Side-chain swaps in a nanobody against holo-[acyl-carrier-protein] synthase

The target is bacterial holo-[acyl-carrier-protein] synthase, which attaches the phosphopantetheine arm to acyl carrier protein.

Target sequence: MIRGIGIDIIEVARIEANIHKYGQKFLDKVFTEEEQKYCQSFRQSSKNFAGRFAAKEAVVKALGTGLTGGLSWTDLAILNNEQGKPYLALTDTFKKHFKNPLIHISISHCQEYATATAIWEE

Starting nanobody: QVQLQESGGGLVQPGGSLRLSCAASGFTLRNYIMSWVRQAPGEGREWVSFILPNSDRTYYADSVKGRFTIARDNVKNTLYLLMDSLKSDDTAVYYCAKDSPDPSKMDYDYWGQGTQVTVSS

Residues are numbered sequentially along each chain, not by an antibody scheme. Every structure and outcome here comes from computation, and none from an assay.

The starting design sits against a helical stretch of the target bearing K25, D28 and K29. The binder's I33, W47, F50 and Y59 cover this stretch, and its D99 forms salt bridges with those lysines. The CDR2 loop meets the target loop around G70, while CDR3 places P103 against target V30 and W73, and M106 against target Y22, K25, F26 and K29. Each round alters the best design so far, called the parent.

1. With L52I/Y108A, predicted binding suffers. In the parent, L52 in CDR2 only grazes target S72 and T74, while Y108 in CDR3 hydrogen-bonds to target K25. Alanine cannot supply that side-chain bond, a possible cause, but the variant has no reliable pose and the swaps cannot be judged separately.

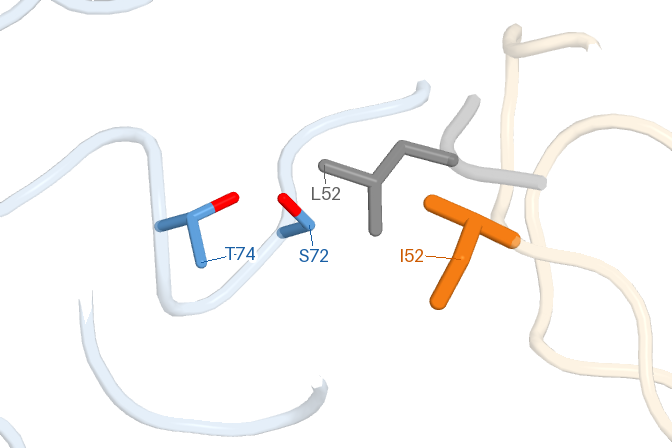
L52I is shown beside target S72 and T74, with the old side chain gray, the new one orange and target residues blue. Throughout, dashed lines are the polar contacts of just the one model drawn; the text counts only contacts that most of the models share.

2. The F50K/R57K variant is predicted to perform worse than the parent. In CDR2, F50 lies against target K25, D28 and K29, and R57 brushes target E33. The variant cannot be placed with confidence; plausibly, a lysine at 50 gives up aromatic packing and brings positive charge toward the target's lysines.

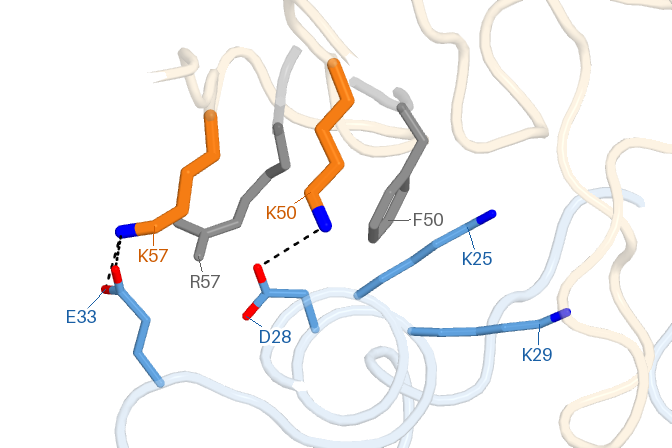
F50K/R57K is shown with target K25, D28, K29 and E33.

3. The computed effect of M106L on binding is negative. This CDR3 methionine nestles among target Y22, K25, F26 and K29, and no dependable pose emerges with leucine. Both are hydrophobic, so shape may matter here, with a flexible, unbranched chain fitting where a branched one does not.

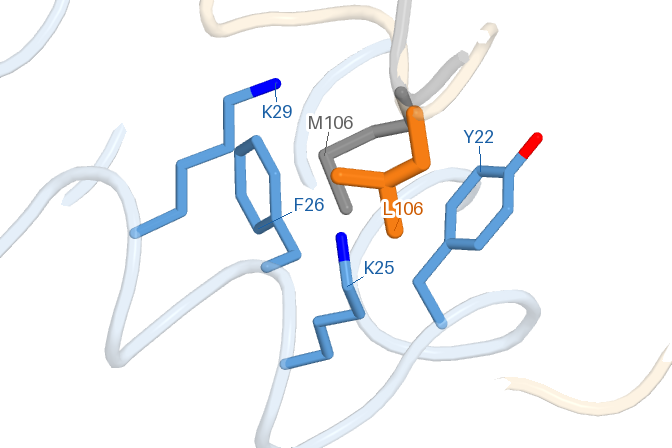
M106L is shown with target Y22, K25, F26 and K29.

4. Where S104L is made, predicted affinity climbs sharply. Serine at this CDR3 position only skims target R14, N18 and F53. Leucine packs against target F26 and F53, and its backbone hydrogen-bonds to target N18. Binder P103 also reaches target F53, and binder D102 no longer sits near the like charge of target E57. Covering the aromatic patch and easing that repulsion probably explain the gain. This becomes the parent.

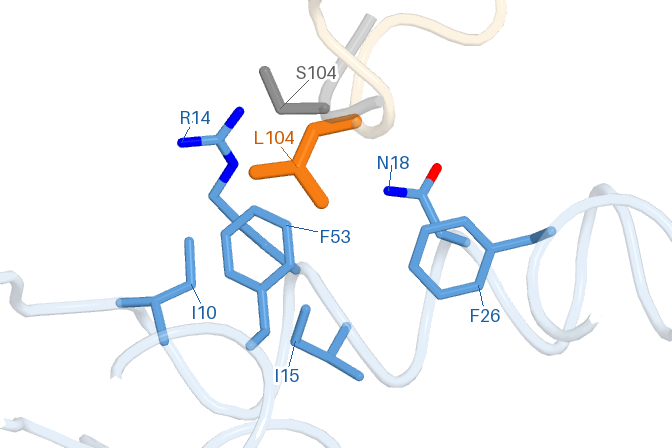
S104L is shown with target residues including N18, F26 and F53.

5. For S100D/L104Y, the prediction is a severe impairment. The parent's S100 and L104 make backbone hydrogen bonds to target K29 and N18 respectively, and the variant has no trustworthy pose. Tyrosine may be too bulky for leucine's place against target F26 and F53, though the added charge at 100 could also be responsible.

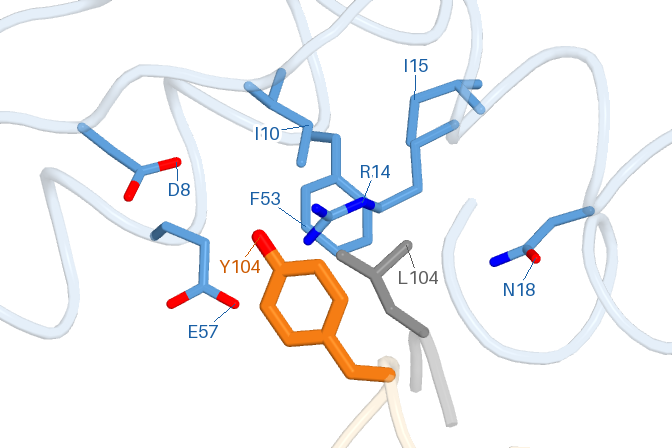
L104Y is shown with target residues including I10, N18, F53 and E57.

6. N54S/R57K yields a tighter predicted binder. In CDR2, N54 touches target G70 and hydrogen-bonds to its backbone, whereas serine bonds to target S72 and D75. At 57, arginine's hydrogen bond to target T74 in this parent is lost, and lysine finds no lasting partner. The small hydroxyl's fit to the loop seems the likelier benefit, but neither swap is tested alone. Both are carried forward.

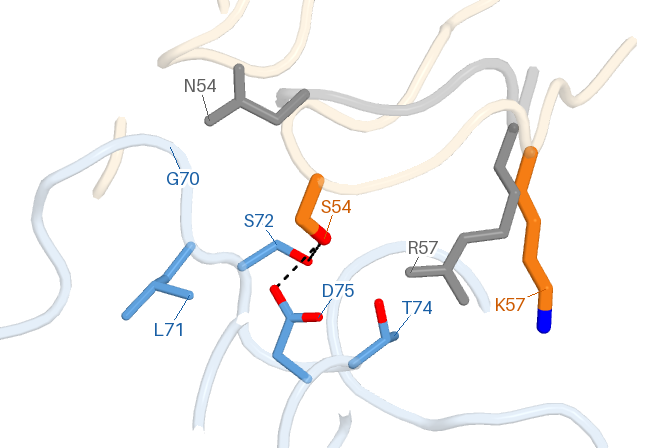
N54S/R57K is shown with target G70, L71, S72, T74 and D75.

7. With S100T/K105V, predicted binding is essentially unaffected. S100's backbone hydrogen bond to target K29 gives way to a glancing contact from threonine. K105 has no consistent partner, and valine only brushes the same target lysine. These CDR3 side chains seem to have some latitude, and the parent stays.

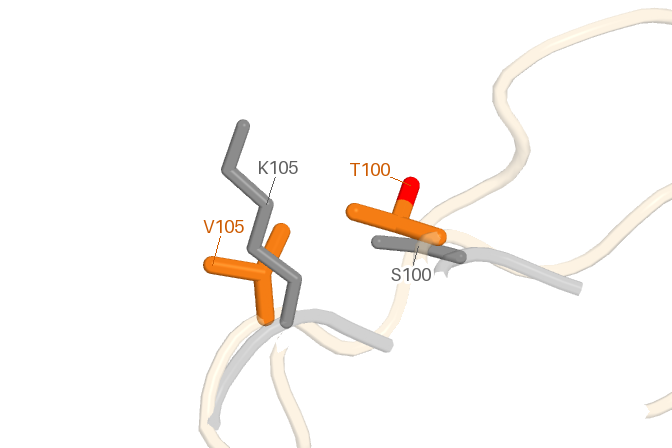
S100T/K105V is shown, with no target residue near enough to draw.

8. The L104W variant is predicted to perform worse than the parent. Tryptophan spreads over target I10, R14, I15, N18 and F53, and binder P101 and D102 gain backbone hydrogen bonds to target W73 and K29 respectively. However, leucine's packing against target F26 and its backbone bond to target N18 disappear. A close fit appears to matter more here than a broad footprint.

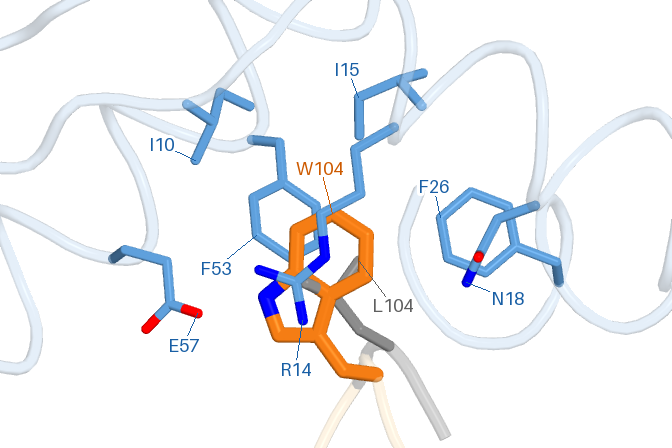
L104W is shown with target residues including I10, R14, I15, N18, F26 and F53.

9. The modelled effect of P101T/M106D on binding is negative. Proline and threonine at 101 both just graze target W73. Aspartate at 106 keeps contact with target Y22 and K25, adding a salt bridge to the latter, but loses target F26 and K29. As in round 3, methionine's packing seems hard to replace, although the swap at 101 may contribute.

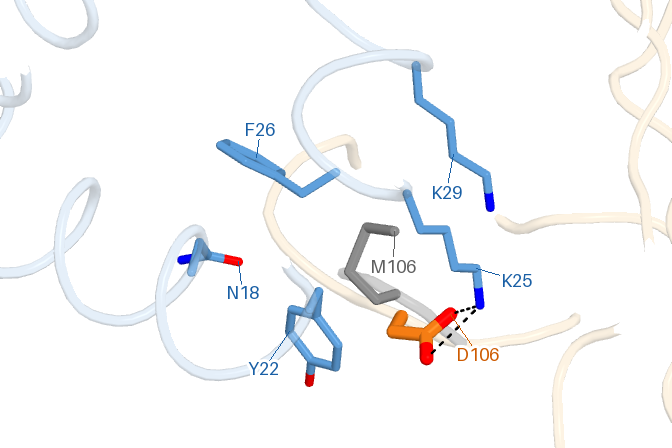
M106D is shown with target N18, Y22, K25, F26 and K29.

10. Where D99F is made, predicted affinity falls steeply. This CDR3 aspartate forms a salt bridge with target K25, and the phenylalanine variant has no convincing pose. A rigid ring may crowd the site, or the lost charge may go uncompensated; the contacts do not settle which.

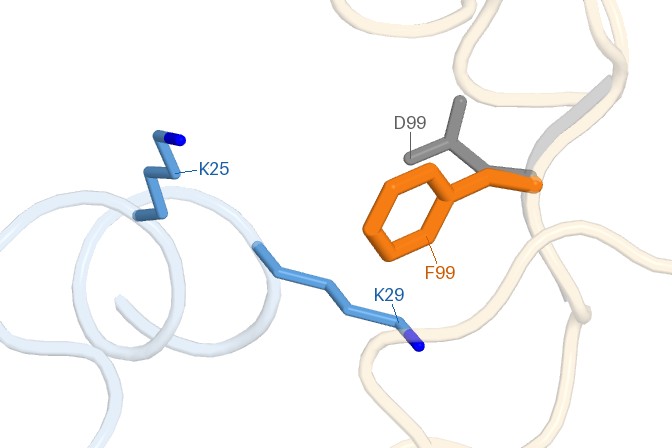
D99F is shown with target K25 and K29.

11. For I33W/S54R, a large impairment is predicted. In CDR1, isoleucine rests on target K29, and tryptophan reaches target K25 as well. Arginine at 54 trades serine's hydrogen bonds for one to the target G70 backbone and a salt bridge with target D75. Elsewhere, binder Y32, Y59 and P101 gain contacts, while binder F50 loses target D28 and binder P53 loses target G70. The larger side chains may push the interface out of its favored fit.

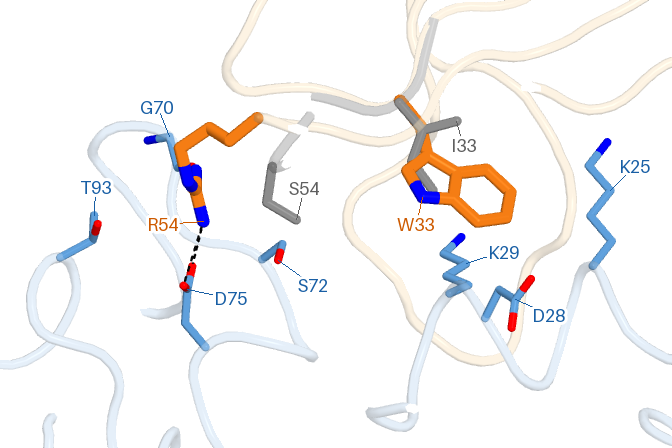
I33W/S54R is shown with the old binder laid onto the new pose, near target residues including K25, K29, G70 and D75.

12. D102S/P103Y yields a much looser predicted binder. In CDR3, D102 only skims target K29, but P103 sits against target F53 and W73. The variant's placement is uncertain. Losing proline may cost both compact packing and loop rigidity, though its share of the damage is not isolated.

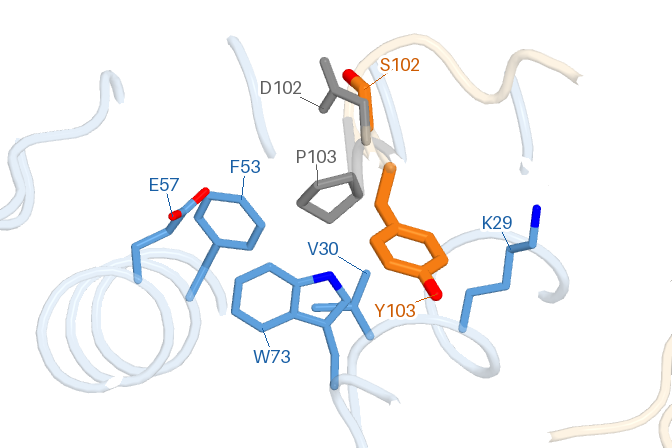
D102S/P103Y is shown with target K29, V30, F53, E57 and W73.

13. With N31F/D99L, predicted binding improves. In CDR1, asparagine touches target G70, while phenylalanine covers both G69 and G70, whose exposed backbone can suit a flat ring. Leucine at 99 exchanges the salt bridge with target K25 for packing against target K29. Binder D102 gains a backbone hydrogen bond to target K29, and binder Y108 loses its bond to target K25. The salt bridge is thus dispensable in this pairing, suggesting that phenylalanine's size or shape mattered in round 10. Neither swap can take sole credit, and both join the parent.

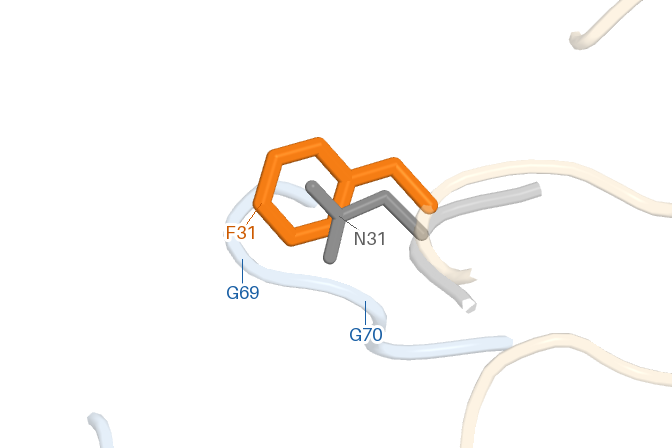
N31F is shown with target G69 and G70.

14. The F31T/S54G variant is predicted to perform worse than the parent. Threonine at 31 keeps target G70 but loses G69. In this parent, S54 touches target L71, hydrogen-bonds to target S72 and D75, and pairs backbone to backbone with target G70; glycine holds none of these. Both swaps reduce contact with the same loop, which probably accounts for the decline.

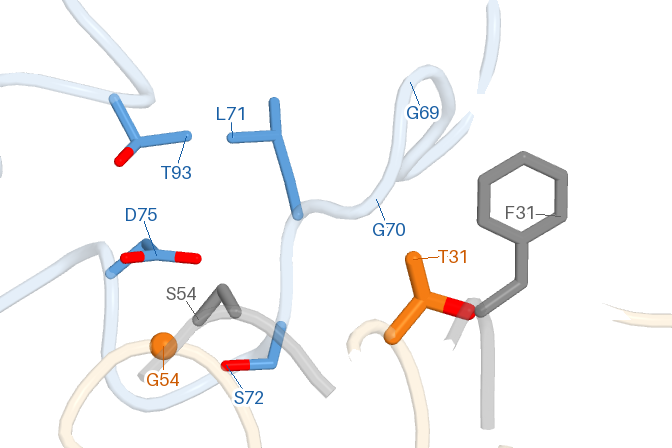
F31T/S54G is shown with target residues including G69, G70, L71, S72 and D75.

15. The computed effect of P53S/P101D on binding is about neutral. Proline at 53 rests on target G70 and S72, whereas serine hydrogen-bonds to the G70 backbone, perhaps an even trade. Position 101 only grazes target K29 and W73 either way. The parent is kept.

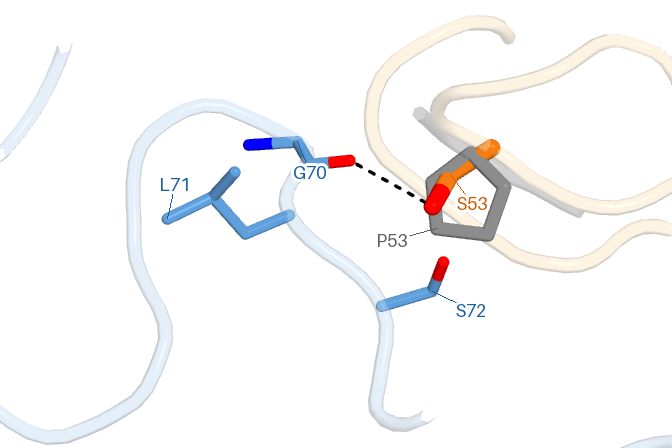
P53S is shown with target G70, L71 and S72.

The best design comes from round 13 and carries N31F/N54S/R57K/D99L/S104L. It is predicted to bind far better than the starting nanobody, and its interface is modelled with confidence.

Final sequence: QVQLQESGGGLVQPGGSLRLSCAASGFTLRFYIMSWVRQAPGEGREWVSFILPSSDKTYYADSVKGRFTIARDNVKNTLYLLMDSLKSDDTAVYYCAKLSPDPLKMDYDYWGQGTQVTVSS

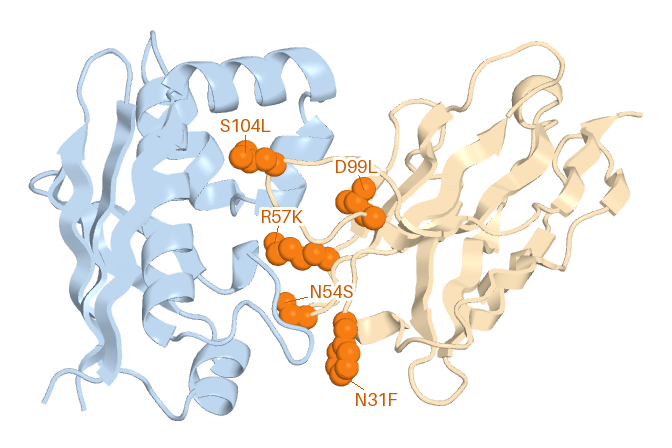
The final complex is shown with the target pale blue, the binder pale orange and the side chains that differ from the start as orange spheres.

For this target, the predictions favor well-fitted, medium-sized hydrophobic side chains in CDR3: leucine at 104 against target F26 and F53, proline at 103 against target F53 and W73, and methionine at 106 against target Y22, K25 and F26. Of the swaps retained, only S104L shows its benefit alone. Over target K25, D28 and K29, the favored design packs with I33, W47, F50, Y59 and L99, while its CDR3 backbone hydrogen-bonds to target K29. Along target G69 to D75, it offers an aromatic ring at 31 and a small hydrogen-bonding serine at 54. Binder positions 53, 100, 101 and 105 tolerate some change.

The predictions disfavor aromatic side chains at 99 and 104, and replacing methionine at 106 even with leucine. On the weaker evidence of paired swaps, they also discourage lysine at 50, extra bulk at 33, 54 or 103, and trimming 31 and 54. A new salt bridge or a wider footprint does not by itself improve predicted binding.